# Shaping a helical minibinder against rice methionine sulfoxide reductase A2-1

A tryptophan set among tyrosines marked the binding site on the target, peptide methionine sulfoxide reductase A2-1 from Oryza sativa subsp. japonica. All structures and binding effects described here were predicted by computation, and none was measured in an experiment.

Target sequence: MSDSNPGAANPALGPDADAAAGEGLELAQFAAGCFWSVELTYQRLPGVARTEVGYSQGHRHEPTYRDVCGGGTGHAEVVRVHYDPKACPYEVLLDVFWAKHNPTTLNRQGNDVGTQYRSGIYYYTAEQEKAARDSLAEKQKEWKERIVTEILPATRFYPAEEYHQRYLEKGGQSAKKSCNDPIRCYG

Starting binder: MSKIQKELKKIMKLLKKLKKILKKMDRELSKNFDENAEKFMDNADQINDLFLEIEDDDDEVDDDEKEMAEKLKKQLRKYFARMYRHHKKMRR

Folding the sequences together gives this model.
């Protein structure tokens, strides 16, 4: 199958080109509302070696935080997760994803309203896609409302500005593995 | 002065910097927001690193030092909550 309109015309629409994690690690990507709390959640998960917050799934190349907040970029706030699949299978990342947000509120999460706060699972492999879709089918049994989470291939990931990285940890909330402290969102 | 006491003093100096940045942002939120946010979060990261070093040496930390560390953590959380509210205002 050929692609007559390659991602080179708009890099934002192409695949996440630098998808290689470190030795023995794999990549996963999730959107579940404001990426500050989503990142801390995964930072605390044993088997997650690294997290990055950023923007993906939109059409604007090289967006800034301000661009995304303006609502015209199509990007979601996302967390890209570098994980050791031997220590933390992808299915465990999915369990955390479903447990940590309301996946039935279209283009919002709590008080954060906008398409950038939508729910999404962005896969890197066919195995991840199958696991994600199977997990949605099972999770739907627990929700009366329809789950609106999108499941799509991971497109180019744009890292957010450095001051957004590890935002809540920098504010004093522990990122130690297995920490059970409530995550505080100040407002 | 012990290592822990030096680290606590560094945290106190960094918290003063955070307060100055917040005062500037209270007066002129939109002007230089990204620069101020970057400076704030860089100093907050240094504070967090120092707290992690203190926690790594927990068996060397006496009760007075633990009490001071907790007081300073509360102060960081207060300043961070103000920064967080500034970020939320700029989301619009």
């Amino acid at each position: 199958m050929s692609d007559s309109n390659p991602g080179a015309a708009n890099p934002a629409l192409g695949p996440d080109a630098d998808a290689a994690a470190g030795e023995g690690l794999e990549l996963a990507q999730f959107a579940a509302g404001c990426f500050w709390s989503v990142e801390l959640t995964y930072q605390r998960l044993p088997g997650v070696a690294r997290t990055e917050v950023g923007y993906s799934q939109g059409h604007r190349h090289e967006p800034t935080y301000r661009d995304v907040c303006g609502g015209g970029t199509g990007h979601a706030e996302v967390v890209r997760v570098h994980y050791d699949p031997k220590a933390c299978p992808y299915e465990v990342l999915l369990d955390v994803f479903w447990a940590k947000h309301n996946p039935t509120t279209l283009n919002r999460q709590g008080n954060d309203v906008g398409t950038q706060y939508r729910s999404g699972i962005y896969y890197y492999t066919a195995e991840q896609e199958k696991a994600a879709r199977d997990s949605l089918a099972e999770k739907q049994k627990e929700w009366k409302e329809r789950i609106v989470t999108e499941i799509l291939p991971a497109t180019r990931f744009y890292p957010a500005e450095e001051y957004h990285q590890r935002y809540l940890e920098k504010g004093g909330q522990s990122a130690k593995k297995s920490c059970n402290d409530p995550i505080r969102c100040y407002g | 002065m012990s290592k822990i006491q030096k680290e606590l003093k560094k945290i106190m100096k960094l918290l003063k910097k955070l307060k100055k940045i917040l005062k500037k942002m209270d007066r002129e939120l939109s002007k230089n927001f990204d620069e101020n946010a970057e400076k704030f979060m860089d100093n907050a990261d240094q504070i967090n690193d120092l707290f992690l070093e203190i926690e790594d040496d927990d068996d060397e930390v006496d009760d007075d030092e633990k009490e001071m560390a907790e007081k300073l953590k509360k102060q960081l959380r207060k300043y961070f909550a103000r920064m967080y509210r500034h970020h939320k205002k700029m989301r619009r």

The binder faced this tryptophan, Trp36, and its surroundings with helices 2 and 3. Each trial made substitutions in the reference, meaning the best binder so far, and was judged against it.

## Trial 1

Glu38Trp + His87Gln + Arg91Phe underperformed the starting design badly in silico. On helix 3, Gln87 kept a hydrogen bond to target Tyr167 but lost packing against Tyr163. Phe91 lay against target Tyr65, Arg66 and Cys69, giving up arginine's hydrogen bonds and its salt bridge to Asp112. Trp38 found no lasting partner. The blame could not be divided among the three.

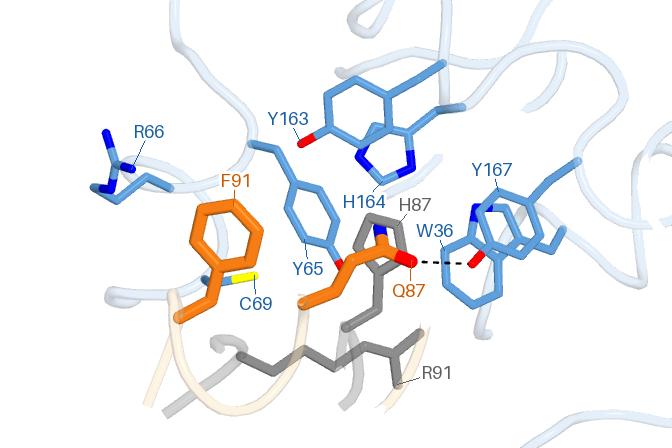
Arg91Phe and His87Gln near target Trp36, Tyr65 and Tyr167, with old side chains gray, new ones orange and target residues blue. Throughout, dashed lines are the polar contacts of just the one model drawn; some don't hold up in repeat predictions, and the text doesn't count them.

## Trial 2

His87Tyr, on its own, underperformed. The larger ring added packing against target Tyr65 and His164 but lost the hydrogen bond to Tyr167, while binder residues 80, 81 and 84 each shed a contact. Tyrosine may have shifted how helix 3 sat.

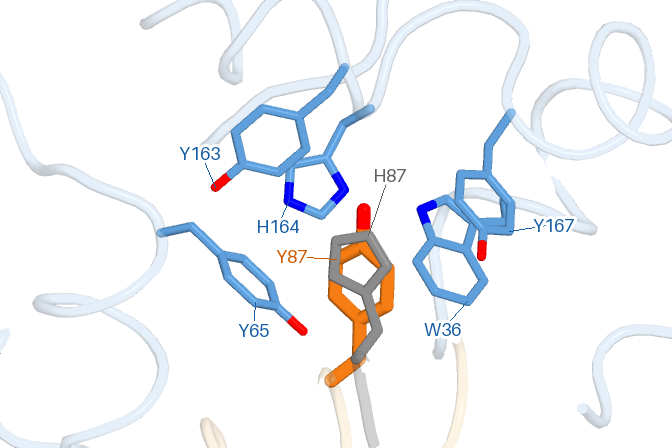
His87Tyr among target Trp36, Tyr65, Tyr163, His164 and Tyr167.

## Trial 3

With Ala44Glu + Met83Trp + Lys88Leu, the design fell far below the reference. Binder Ala44 had rested against target Lys170, while Met83 and Lys88 had only grazed the target. The variant could not be placed reliably, so its contacts offered no explanation.

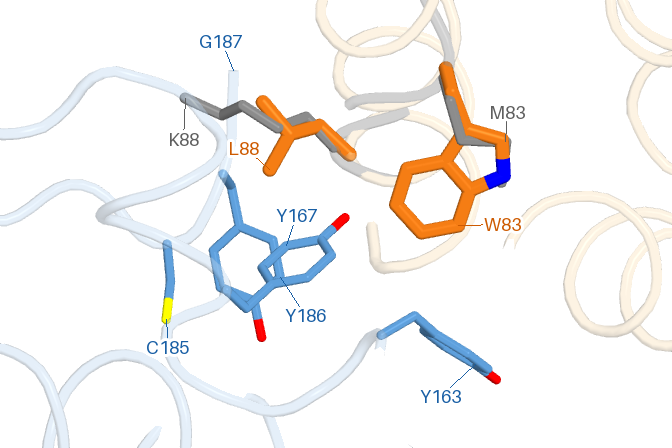
Lys88Leu and Met83Trp near target Tyr163, Tyr167 and Tyr186, with the old binder laid onto the new pose.

## Trial 4

Ser30Thr + Asp45Gly outperformed the starting design in silico and became the reference. Thr30, in a loop, brushed target Arg66, and Gly45, in helix 2, surrendered a salt bridge to target Arg166. Elsewhere, binder Asn48 gained a hydrogen bond to target Glu169, and binder Met90 and Arg91 settled against target Tyr65. A small repositioning may have outweighed the lost charge pair, though neither substitution was tested alone.

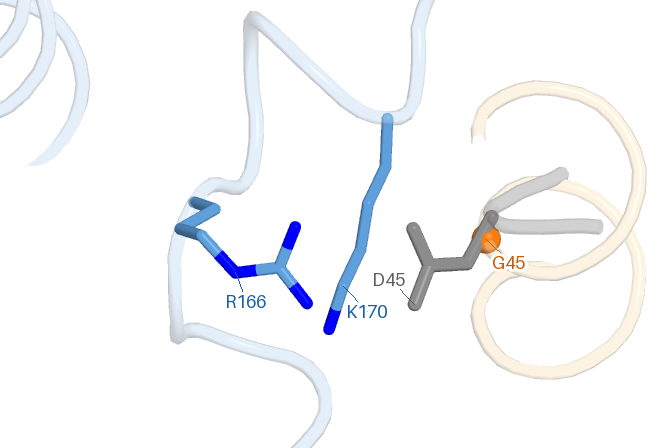
Asp45Gly beside target Arg166 and Lys170.

## Trial 5

Glu38Lys + Gly45Asp + Arg91Ala roughly matched the reference and was not kept. Lys38 leaned on target Tyr163, Asp45 restored the bridge to target Arg166, and Ala91 lost the one to target Asp112. Either the effects cancelled or each was small.

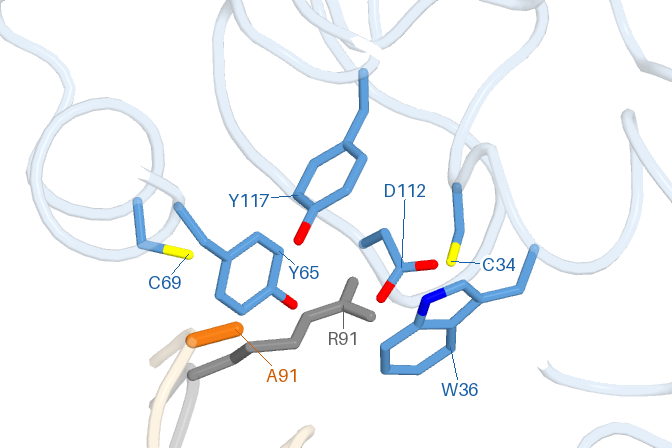
Arg91Ala near target Tyr65, Cys69, Asp112 and Tyr117.

## Trial 6

Arg77Gln + His87Phe + Arg91Ala also came out about level, leaving the reference in place. Gln77 and Ala91 made only glancing contact. Phe87 met the same target residues as tyrosine had, again without the hydrogen bond to Tyr167. That bond therefore seemed dispensable, at least in this combination.

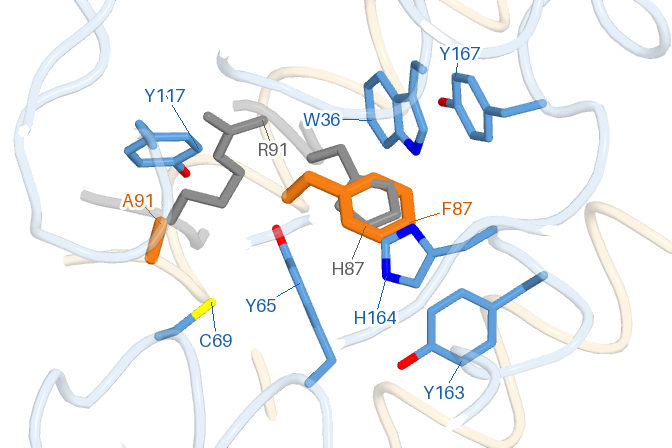
His87Phe and Arg91Ala with target Trp36, Tyr65, Tyr117 and Tyr167.

## Trial 7

Arg91Ala alone made no appreciable difference and was not carried forward. Alanine removed the salt bridge to target Asp112, the hydrogen bond to Tyr117 and most of the nearby packing. Arginine pays for such contacts by shedding water and losing flexibility, which may explain why so well-connected a residue contributed so little.

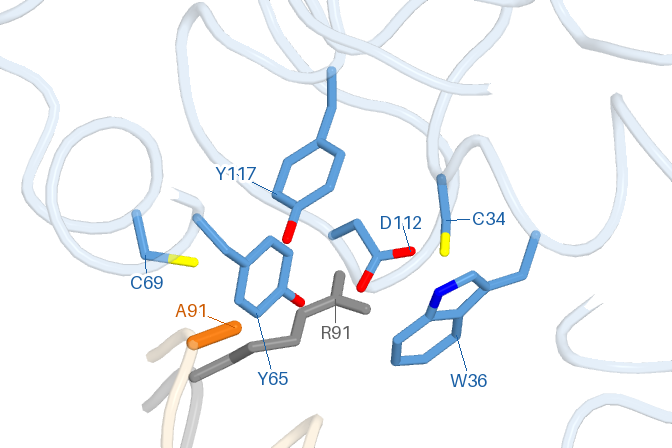
Arg91Ala facing target Tyr65, Asp112 and Tyr117.

## Trial 8

Leu76Arg + Arg77Asp + Arg91Ala underperformed in silico. Arg76 stayed against target Gly171 and added a hydrogen bond to its backbone, whereas Asp77 lost arginine's packing against target Gly172. Binder Asn48 also lost its packing against target Glu169 and Lys170. Because Arg91Ala had been neutral alone, suspicion fell on the two charge changes at 76 and 77.

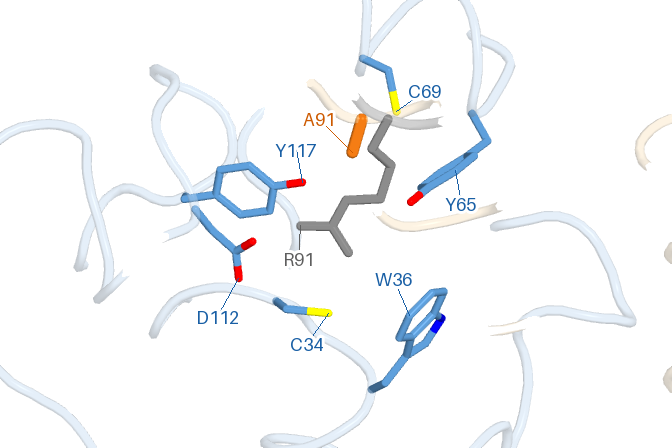
Arg91Ala with target Cys69, Asp112 and Tyr117.

## Trial 9

Met41Asn + Arg91Asn underperformed by a wide margin, and no trustworthy binding arrangement emerged. From helix 2, Met41 had lain across target Tyr163, Tyr167 and Lys170. Short, polar asparagine probably covered those rings poorly, although a cost from Asn91 could not be excluded.

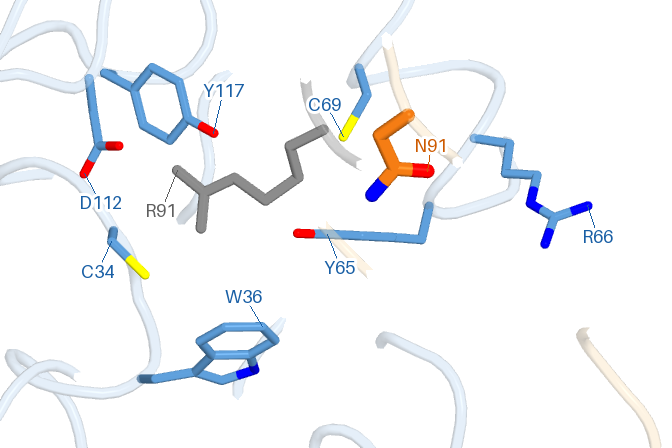
Arg91Asn near target Tyr65, Arg66, Asp112 and Tyr117.

## Trial 10

Ala37Arg + Asn48Arg + Arg91Trp likewise fared far worse than the reference. Ala37 had fitted against target Tyr163, and Asn48 against target Glu169 and Lys170. All three replacements added bulk, so crowding was plausible, but the modelled complex was too uncertain to show it.

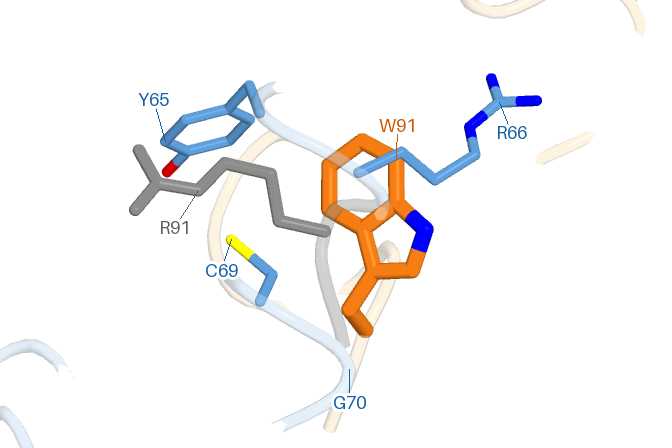
Arg91Trp near target Tyr65, Arg66 and Cys69, with the old binder superimposed on the new pose.

## Trial 11

Gly45Glu + Tyr84Met underperformed slightly. Glu45 formed a salt bridge with target Arg166, and Met84 retained tyrosine's partners, target Trp36, Tyr167, Cys185 and Tyr186. Binder Asn48, however, lost packing. As in trial 5, a design that restored the bridge gained nothing overall.

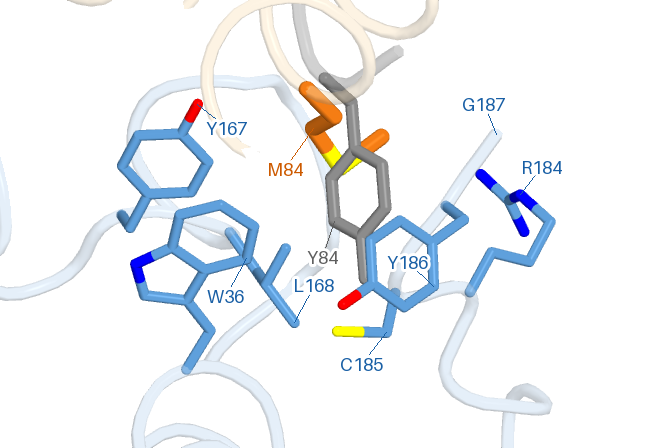
Tyr84Met among target Trp36, Tyr167, Cys185 and Tyr186.

## Trial 12

Glu38Met + Met41Glu + Gly45Asp underperformed severely in silico and yielded no dependable complex. Glutamate would have put a charge where Met41 had covered target Tyr163 and Tyr167, and burying a charge is costly. Together with trial 9, this suggested that position 41 needed a hydrophobic side chain, though neither trial isolated it.

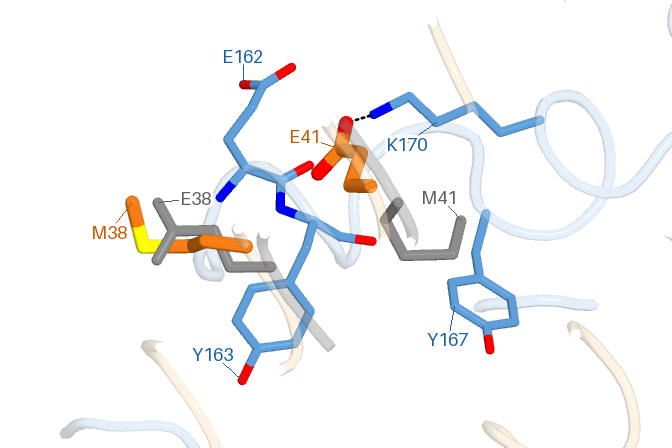
Met41Glu and Glu38Met beside target Glu162, Tyr163, Tyr167 and Lys170.

## Trial 13

Tyr84His performed on a par with the reference, which stayed unchanged. Histidine preserved the packing against target Trp36, Tyr167, Cys185 and Tyr186 and hydrogen-bonded to the backbone of the last two. Losses at binder Asn48 and Phe80 may have offset those bonds.

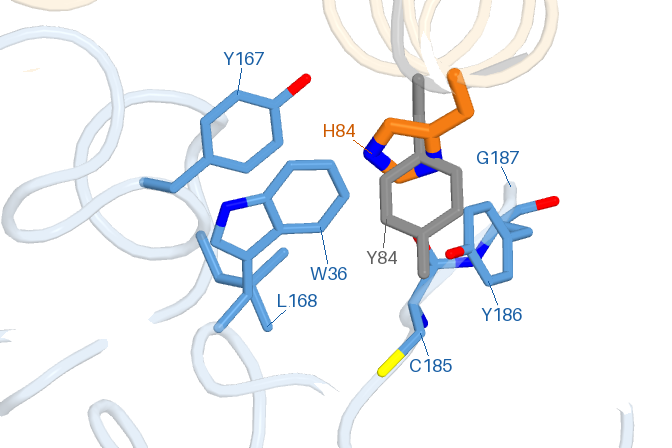
Tyr84His with target Trp36, Tyr167, Cys185 and Tyr186.

## Trial 14

Glu55Asp + Phe80Met + Ala81Gly outperformed the reference in silico, and all three were carried forward. Locally, contacts only diminished: Asp55 lost the salt bridge to target Lys176, Gly81 scarcely reached target Tyr186, and Met80 kept target Tyr167, Gly171 and Tyr186 but released Leu168. Farther away, the backbone of binder Thr30 hydrogen-bonded to target Arg66, and binder Phe33 met target Tyr163. Smaller or more flexible side chains may have let the helices reseat, but those gains had also appeared in level trials and did not fully explain the improvement.

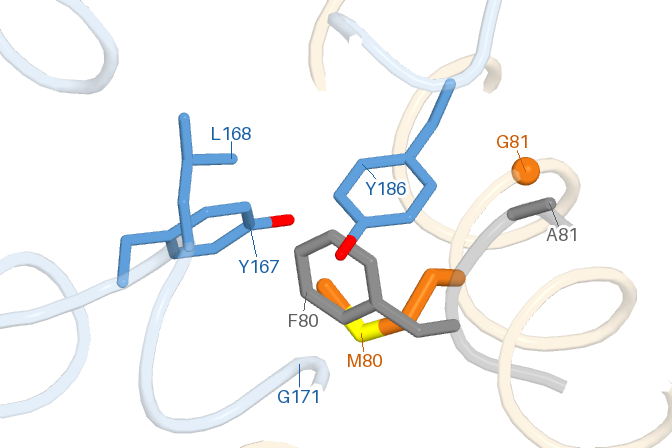
Phe80Met and Ala81Gly near target Tyr167, Leu168, Gly171 and Tyr186.

## Trial 15

Glu38Gln + Tyr84His underperformed the new reference. Glu38 had by then come to rest against target Glu162 and Tyr163, and glutamine kept only the hydrogen bond to the latter's backbone. His84 bonded to the backbone of target Tyr186 but lost contact with Trp36. Either substitution could have been responsible, since histidine's earlier neutrality belonged to a different background.

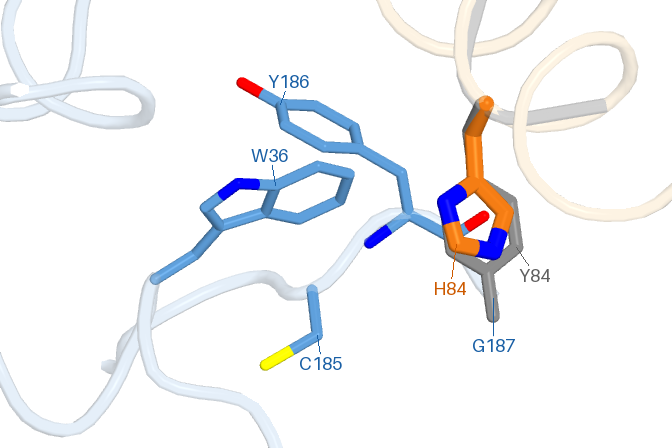
Tyr84His beside target Trp36, Tyr186 and Gly187.

## Trial 16

Leu29Gly outperformed the reference in silico and replaced it. Neither residue at this loop position made lasting contact with the target, yet binder His87 gained a hydrogen bond to target Tyr65. The effect was presumably indirect, perhaps because glycine allowed the loop a more comfortable turn.

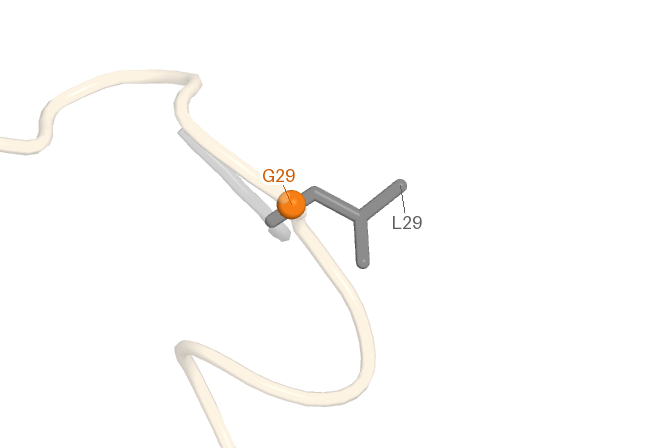
Leu29Gly, with no target residue close enough to be drawn.

## What the predictions favored

The best design carried Leu29Gly + Ser30Thr + Asp45Gly + Glu55Asp + Phe80Met + Ala81Gly. It far outperformed the start in silico, and its interface was predicted with confidence.

Final binder: MSKIQKELKKIMKLLKKLKKILKKMDREGTKNFDENAEKFMDNAGQINDLFLEIDDDDDEVDDDEKEMAEKLKKQLRKYMGRMYRHHKKMRR

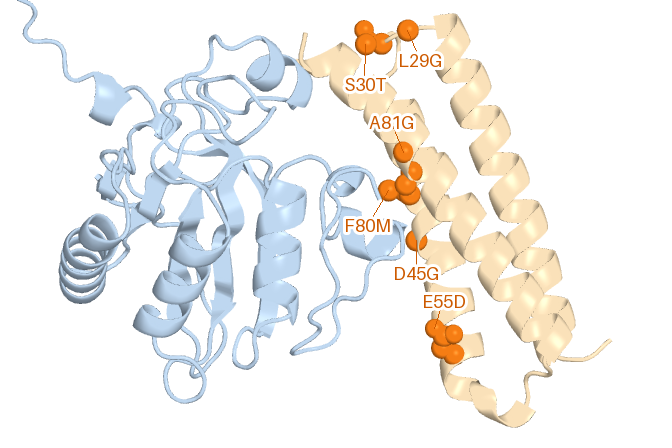
The final complex, with the target pale blue, the binder pale orange and side chains that differ from the start as orange spheres.

The predictions favored a binder that covered the target's aromatic residues. On helix 2, that meant hydrophobic Met41 across target Tyr163 and Tyr167, with Phe33, small Ala37 and Glu38 also against Tyr163. On helix 3, it meant flexible, nonpolar Met80, a ring at 84 that reached target Trp36 and Tyr186, and His87 lying against target Trp36 while hydrogen-bonding to Tyr65 and Tyr167. Glycine suited loop position 29, and salt bridges from binder positions 45, 55 and 91 appeared optional.

The predictions argued against tyrosine at 87. Less certainly, because the substitutions came in groups, they also disfavored polar residues at 41, charge changes at 76 and 77, and added bulk at 37, 44 and 48.